User: The target is a lipoprotein, or possibly one domain of it: MTEPLTTDQERAELLAHGQSRAAGLAIDPLPVVRLFTPDAHATWLLASLDPADGDTAWGVMDVGIGMPELGQIKLSDLASIVGPNKQPVMRDRYFKAVRPLSEYLRLAQENGSIVD

The starting nanobody, numbered sequentially along its chain, is: EVQLVESGGGLVQPGGSLTLSCAASGFSVSNANTAWYRQAPGKKRELVAFILSNGFPWYMDSVKGRFTISRDNAKNSVYLQMNSLRAEDTAVYYCAALDLLTKEVSWGQGTLVTVSS

The two are predicted to dock like this:
């Protein structure tokens, strides 16, 4: 599972962050990839991928209800999502993280949604 | 005109089960992202589960395997089946929805779940 939701470089970075977390390092990584539903108002900022399964991602989730949260979600599950207009989850090709994940979370909770 | 009404809360012993209902009016749950949140005394409101408009469910880690979110489009309702309840599940449970057509967010008034022996 590589091409539809992440590039090879993004996946490698997600796994590197995941390996650091599994080793017990206290990191606050930059999120690596922003995924969104073009027609269902949901966004995920993902920072790590569990090296044990290569599928469980961790990051900030925002489903448009005003209370973004940290959580885990499988990339394979995200790949199965299709919105009301049959649009899949898409990768934001222009996303470039400018803050650590903890700051994205704090700002998202203050704003009620993920901020750029 | 838009309303979400929760029901099904109550007092239950540890290990017991409850089904929470969230009945919607004024919009269709089939065109909405719907979530259950909970707030325990002295704690901040937290996301428990959501179901996207396409039916995709998600659960917080502490409730996976115990809780099931589902939707009945004919009854315009979303449900939270809660099994193997624990004292830590005690909270007021709220449903909330984003209507994808209008982009409006609605909240219910909450239903109390108490898990105590």
């Amino acid at each position: 599972m590589t091409e539809p939701l992440t590039t090879d470089q993004e996946r490698a970075e997600l796994l590197a962050h995941g390996q650091s977390r599994a080793a017990g390092l206290a990191i606050d990584p930059l999120p690596v990839v922003r995924l969104f539903t073009p027609d269902a108002h949901a966004t995920w900022l993902l920072a790590s991928l569990d090296p044990a399964d290569g599928d469980t991602a961790w990051g900030v989730m925002d489903v448009g209800i005003g209370m973004p949260e940290l959580g885990q979600i499988k990339l394979s599950d995200l790949a199965s999502i299709v919105g009301p207009n049959k649009q899949p989850v898409m990768r934001d090709r222009y996303f470039k993280a400018v803050r650590p994940l903890s700051e994205y979370l704090r700002l998202a909770q203050e704003n009620g949604s993920i901020v750029d | 005109e838009v309303q979400l009404v929760e029901s099904g809360g109550g007092l239950v012993q540890p290990g017991g089960s409850l089904t929470l209902s969230c009945a919607a009016s004024g919009f269709s749950v089939s065109n909405a992202n719907t979530a259950w949140y909970r707030q325990a005394p002295g704690k901040k409101r937290e996301l428990v589960a959501f179901i996207l408009s396409n039916g995709f469910p998600w659960y917080m880690d502490s409730v996976k395997g115990r809780f099931t979110i589902s939707r009945d489009n004919a009854k315009n309702s979303v449900y939270l089946q809660m099994n193997s309840l624990r004292a830590e599940d005690t909270a007021v449970y709220y449903c909330a929805a984003l209507d994808l057509l209008t982009k409006e967010v609605s909240w219910g008034q909450g239903t109390l779940v108490t898990v105590s022996s």

Expert: All the structures and outcomes here are computed predictions, untested by experiment.

User: With the starting nanobody as the template, take p.Ala35Gln in CDR1, where the alanine only grazes target Ile65. Would this mutation hurt the binder's predicted grip?

Expert: Yes, it is predicted to weaken binding greatly. The mutant has no reliable bound arrangement, so its contacts are unknown. Glutamine may be too long and polar to sit beside that isoleucine.

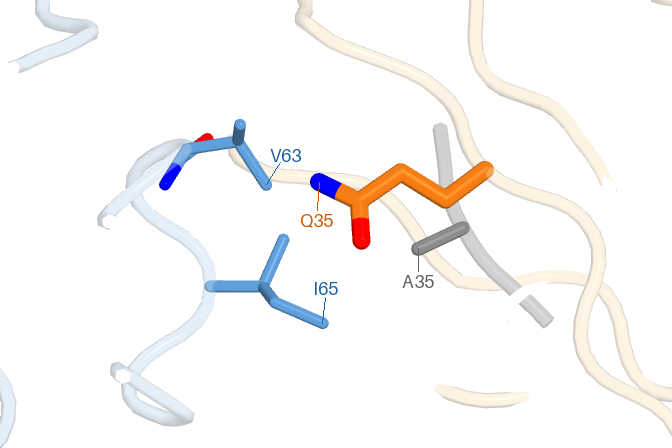
The p.Ala35Gln site, with the old side chain in gray, the new one in orange, and target Val63 and Ile65 in blue. In every panel, a dashed line is a polar contact in that particular model; the text follows the consensus of the predictions, so the two can differ.

User: In CDR2, Trp58 rests against target Met61 and Ile73 and hydrogen-bonds to the backbone of target Gln72. Suppose p.Trp58Phe were present. Would you expect a poorer binder?

Expert: Yes, a far poorer one is predicted. Phenylalanine keeps both hydrophobic contacts but lacks the ring NH needed for the hydrogen bond. Binder Asn33 and Leu52 also lose hold of target Val63, suggesting that tryptophan helps seat the wider interface.

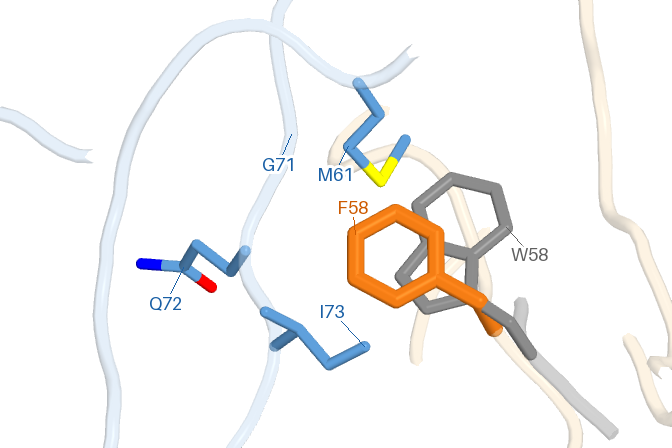
The p.Trp58Phe site with target Met61, Gly71, Gln72 and Ile73.

User: Leu100 in CDR3 touches target Ala40 and Pro84. Is the p.Leu100Trp mutant predicted to bind worse than the template?

Expert: Yes, it comes out worse. Tryptophan keeps those partners and adds target Thr37, Asp39 and Gly83, but binder Asn54 loses target Val82, and binder Leu98 loses target His41. The large ring seems to gain its contacts at the expense of others.

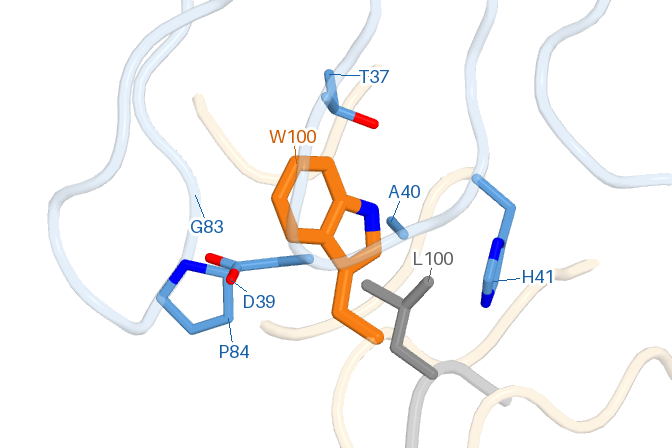
The p.Leu100Trp site among target Thr37, Asp39, Ala40, His41, Gly83 and Pro84.

User: Asn33 in CDR1 hydrogen-bonds to the target backbone at Ala40 and Val63. Does p.Asn33Val still hold on as well in the model?

Expert: No, it is predicted to hold on much less well, and no dependable complex emerges. Valine's side chain cannot form hydrogen bonds, so the mutation probably removes a polar anchor.

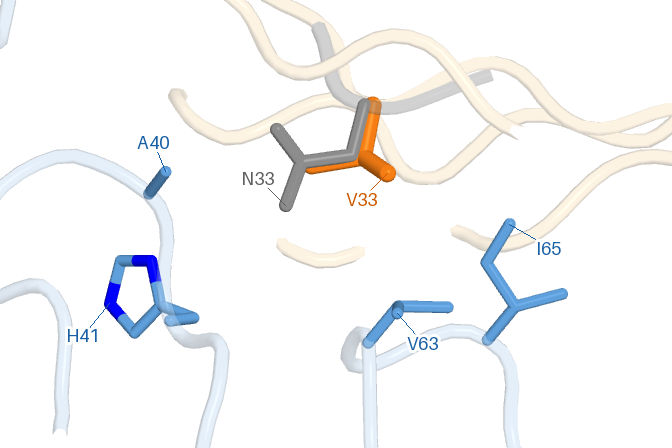
The p.Asn33Val site near target Ala40, His41, Val63 and Ile65.

User: Consider p.Thr34Ile, p.Leu52Tyr and p.Ala97Val together. Thr34 in CDR1 and Ala97 in CDR3 brush target Ile65, while Leu52 in CDR2 lies against target Val63 and Ile81. Would these hurt the modelled grip?

Expert: Yes, predicted binding falls sharply, and the binder cannot be placed with confidence. All three side chains grow, so crowding is plausible, but no single mutation can be blamed.

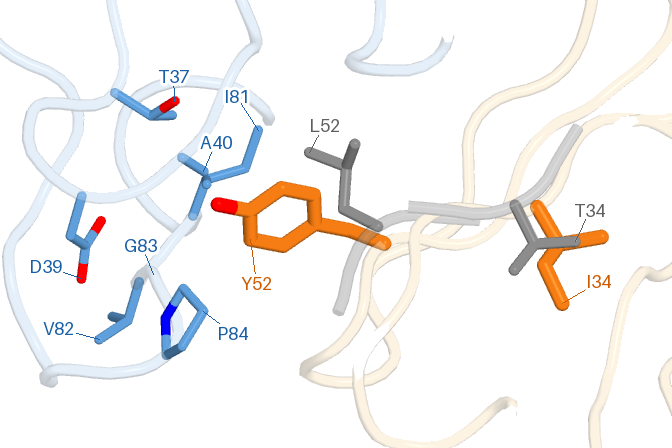
The p.Leu52Tyr and p.Thr34Ile sites, with target residues including Thr37, Ala40, Ile81 and Pro84.

User: Suppose p.Leu52Trp alone replaced that leucine beside target Val63 and Ile81. Would the prediction be a poorer binder?

Expert: Yes, a poorer one. Tryptophan keeps target Ile81 and reaches Ala40, Ala42 and Trp44, but leaves Val63. Binder Asn33 loses its hydrogen bond to target Val63, and binder Phe56 parts from target Ile73. The extra bulk probably displaces neighboring contacts.

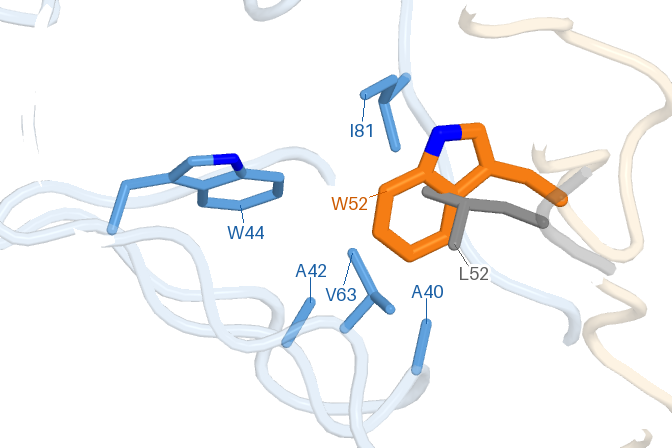
The p.Leu52Trp site with target Ala40, Ala42, Trp44, Val63 and Ile81.

User: Return to binder Trp58, which contacts target Met61, Ile73 and the Gln72 backbone. Is p.Trp58Asn expected to bind worse than the template?

Expert: Yes, it is predicted to be worse. Asparagine preserves the backbone hydrogen bond but gives up the hydrophobic packing. Phenylalanine does the reverse and suffers more, so this position appears to need both features, which tryptophan supplies in one side chain.

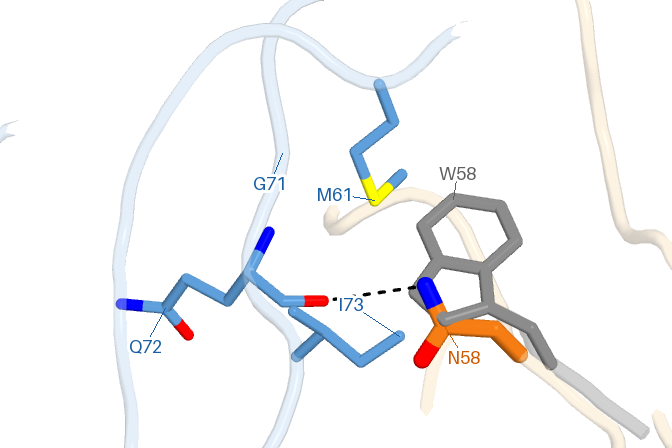
The p.Trp58Asn site with target Met61, Gly71, Gln72 and Ile73.

User: With p.Asn33Tyr replacing the binder asparagine that bonds to the backbone of target Ala40 and Val63, does the modelled hold stay as good?

Expert: No, it is expected to be far weaker, with no trustworthy binding geometry. Tyrosine can form hydrogen bonds, but its hydroxyl sits much farther out. Together with valine, this suggests the site needs a side chain that is both short and polar.

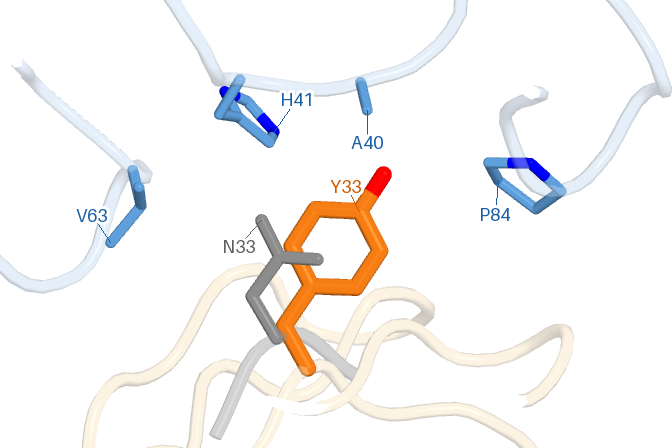
The p.Asn33Tyr site near target Ala40, His41, Val63 and Pro84.

User: Now combine p.Asn33Tyr, p.Ala96Lys and p.Leu100His. Binder Asn33 makes those backbone bonds, and in CDR3, Ala96 skims target Ile65 while Leu100 meets target Ala40 and Pro84. Would the predicted grip suffer?

Expert: Yes, severely, and the model settles on no convincing complex. Since p.Asn33Tyr is very damaging alone, this says little about the other two mutations.

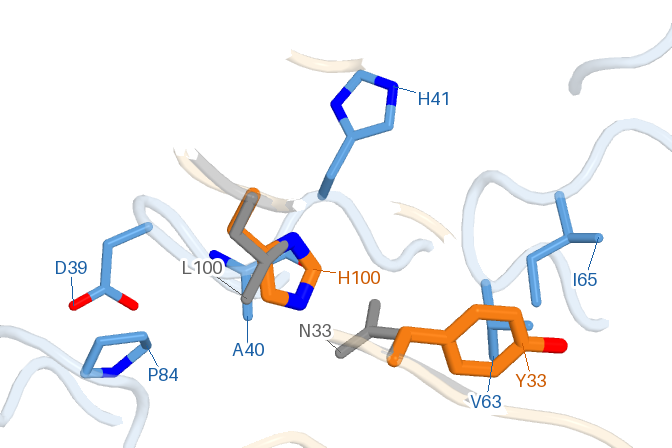
The p.Leu100His and p.Asn33Tyr sites, laid onto the template's pose, with target Asp39, Ala40, His41, Val63, Ile65 and Pro84.

User: Ser53 in CDR2 has only glancing contact with target Ala40 and Pro84. Suppose p.Ser53Arg were present. Would you expect a poorer binder?

Expert: No, it is predicted to be about as good, and the template stays unchanged. Arginine leans on target Pro84, while binder Leu52 loses target Ile81 and binder Asn54 loses target Val82. The gain and losses may cancel.

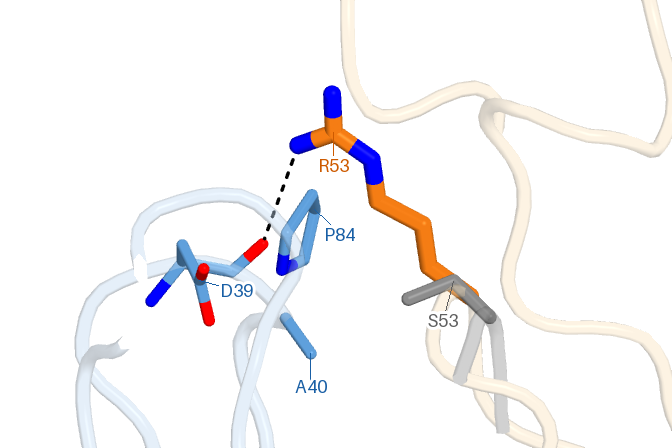
The p.Ser53Arg site beside target Asp39, Ala40 and Pro84.

User: Take p.Thr34Phe, p.Trp58Ser and p.Ala96Ile. Binder Thr34 and Ala96 scarcely reach target Ile65, whereas Trp58 engages target Met61, Gln72 and Ile73. Is this mutant predicted to bind worse than the template?

Expert: Yes, far worse, and its placement is too uncertain to assign contacts. Losing tryptophan could be enough, given the other replacements there, though the two bulkier residues may contribute.

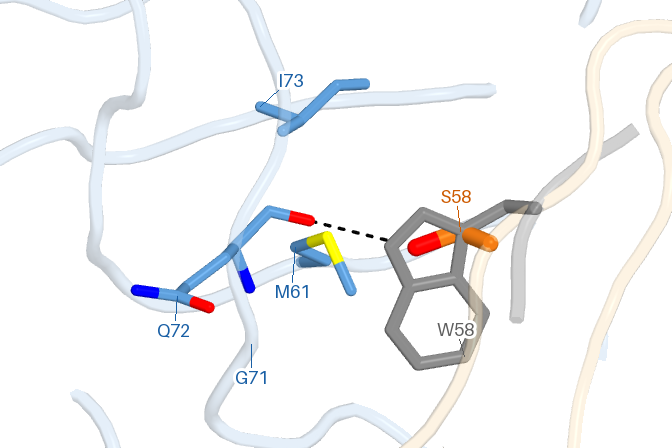
The p.Trp58Ser site with target Met61, Gly71, Gln72 and Ile73.

User: What about p.Thr34Phe, p.Leu52Phe and p.Ala96Val? Binder Thr34 and Ala96 lightly touch target Ile65, and Leu52 sits against target Val63 and Ile81. Does this mutant hold on as well in the model?

Expert: No, its predicted hold is much weaker. Binder Phe34 finds no steady partner, Phe52 shifts to target Ala40, and Val96 presses on target Ile65. Binder Lys64 gains a salt bridge with target Asp77, but binder Asn33, Tyr37 and Phe56 lose target Val63, Met67 and Ile73, respectively. The added bulk may shift the whole binding face, though the individual effects cannot be separated.

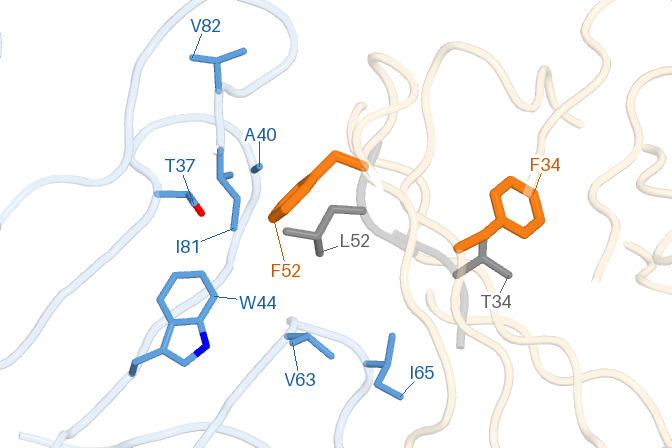
The p.Leu52Phe and p.Thr34Phe sites, with target residues including Ala40, Val63, Ile65 and Ile81.

User: Phe56 in CDR2 lies across target Ile73, Asp77 and Ile81. Would p.Phe56Arg hurt the predicted grip?

Expert: Yes, it is expected to weaken binding greatly, leaving no credible docked structure. Arginine might seem a natural partner for aspartate, but the two isoleucines probably make this patch better suited to a nonpolar ring.

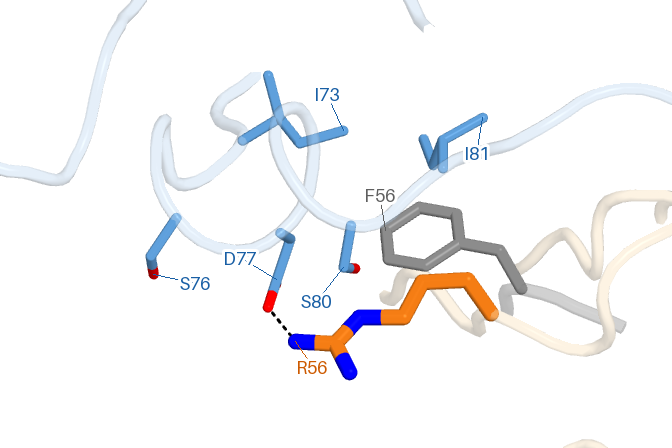
The p.Phe56Arg site with target Ile73, Ser76, Asp77, Ser80 and Ile81.

User: Phe50 in CDR2 contacts target Val63. Suppose p.Phe50Trp were present. Would the model give a poorer binder?

Expert: Yes, a much poorer one is predicted. Tryptophan keeps target Val63 and reaches Ile73, but binder Phe56 loses that same isoleucine, and binder Tyr37 loses target Ile65. The larger ring seems to compete for surface that is already covered.

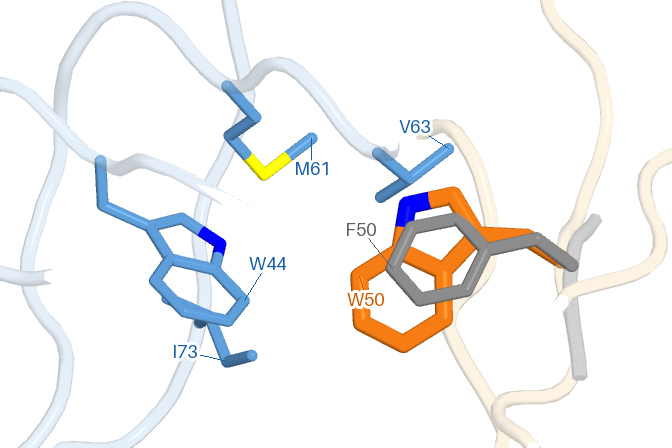
The p.Phe50Trp site with target Trp44, Met61, Val63 and Ile73.

User: Binder Leu100 rests on target Ala40 and Pro84. Is p.Leu100Ala expected to bind worse than the template?

Expert: No, it is predicted to be better, and this mutant becomes the template. Alanine merely brushes target His41. Binder Leu52 trades target Ile81 for Ala42, while binder Asn54 gains target Pro84 and loses its hydrogen bond to target Val82. A small residue may let the loops settle more comfortably, which fits the setback with tryptophan here.

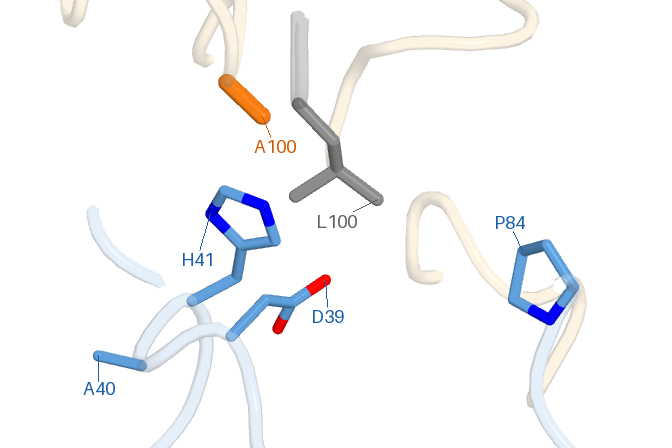
The p.Leu100Ala site near target Asp39, Ala40, His41 and Pro84.

User: In this template, binder Leu52 touches target Ala42 and Val63. Does p.Leu52Ile keep as good a predicted hold?

Expert: No, it is expected to hold on less well, so leucine stays. Isoleucine makes only faint contact with target Ala42, Trp44 and Ile81. Binder Lys103 picks up target His41, but binder Asn54 loses target Pro84. Since an isomer falls short as well as the aromatic replacements, shape probably matters alongside size.

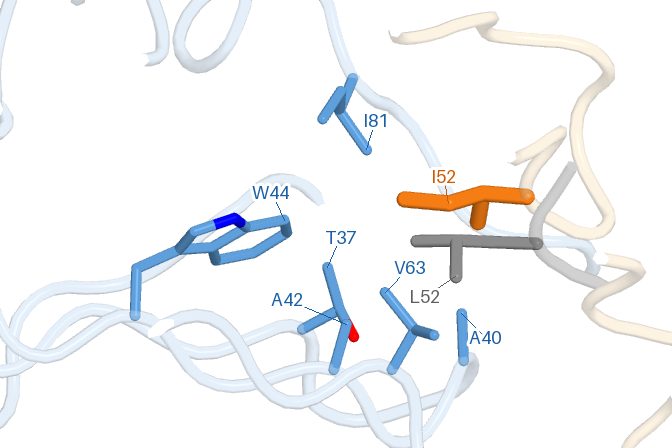
The p.Leu52Ile site among target Thr37, Ala40, Ala42, Trp44, Val63 and Ile81.

User: Consider p.Asn54Ile, p.Lys103Gly and p.Glu104Gln. Asn54 in CDR2 lies against target Gly83 and Pro84, while Lys103 and Glu104 in CDR3 have no lasting target contact. Would these hurt the modelled grip?

Expert: No, they are predicted to improve it, and all three enter the template. Binder Ile54 meets target Ile81, while Gly103 and Gln104 still lack steady partners. The hydrophobic contact is a plausible explanation, but the CDR3 mutations could affect loop shape, so none earns the credit alone.

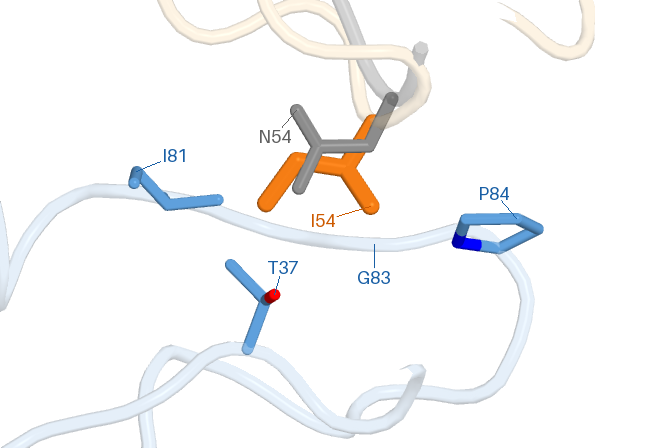
The p.Asn54Ile site with target Thr37, Ile81, Gly83 and Pro84.

User: Binder Ile54 now rests on target Ile81. Suppose p.Ile54Met were present. Would you expect a poorer binder?

Expert: No, a better one is predicted, and it becomes the template. Methionine keeps target Ile81 and also reaches target Thr37 and Lys86. Its longer, flexible side chain probably spans a surface that branched isoleucine cannot.

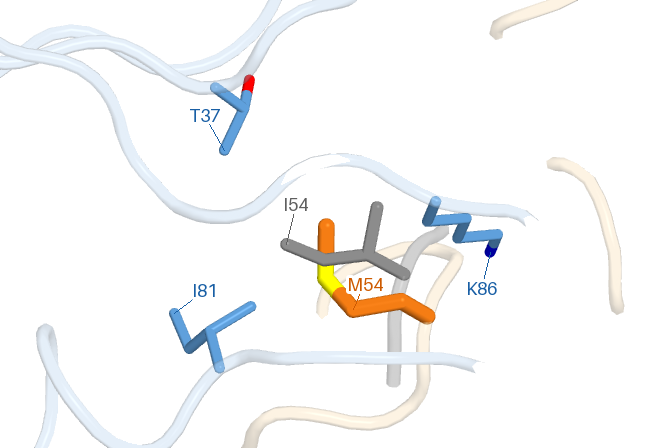
The p.Ile54Met site with target Thr37, Ile81 and Lys86.

User: Which design is best overall?

Expert: The current template, which differs from the start by p.Asn54Met, p.Leu100Ala, p.Lys103Gly and p.Glu104Gln. It is predicted to bind far better than the starting nanobody, with a confidently modelled interface.

Its sequence is: EVQLVESGGGLVQPGGSLTLSCAASGFSVSNANTAWYRQAPGKKRELVAFILSMGFPWYMDSVKGRFTISRDNAKNSVYLQMNSLRAEDTAVYYCAALDALTGQVSWGQGTLVTVSS

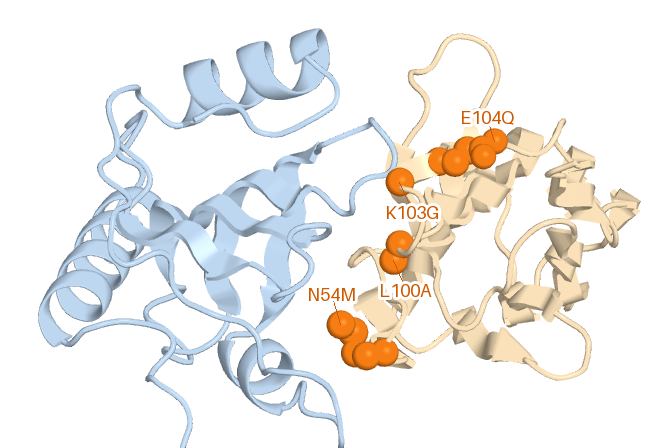
The whole final complex, with the target in pale blue, the binder in pale orange, and side chains that differ from the start as orange spheres.

User: What does this target want from a binder?

Expert: The predictions favor a closely fitted hydrophobic face, held in place by hydrogen bonds to the target backbone. Short, polar Asn33 on the binder bonds to target Val63, and Trp58 bonds to target Gln72 while covering Met61 and Ile73 on the target's strands.

Elsewhere in CDR2, they favor phenylalanine at 50 against target Met61 and Val63, leucine at 52 against target Ala42, Trp44 and Val63, flexible methionine at 54 against target Thr37, Ile81 and Lys86, and phenylalanine at 56 across target Ile73, Asp77 and Ile81. Binder position 100 does best small, with alanine hydrogen-bonding through its backbone to target His41 in the final model.

Binder Tyr37, Arg45, Ala96, Val105 and Trp107 cover the target loop bearing Ile65 and Met67, and Leu98 meets target His41 and Gly64, although no mutant isolates their contributions.

The predictions disfavor replacing binder Asn33 or Trp58, putting glutamine at 35 or arginine at 56, changing the branching at 52, and adding bulk at 50, 52 or 100, where a larger side chain gains contacts while other residues lose theirs.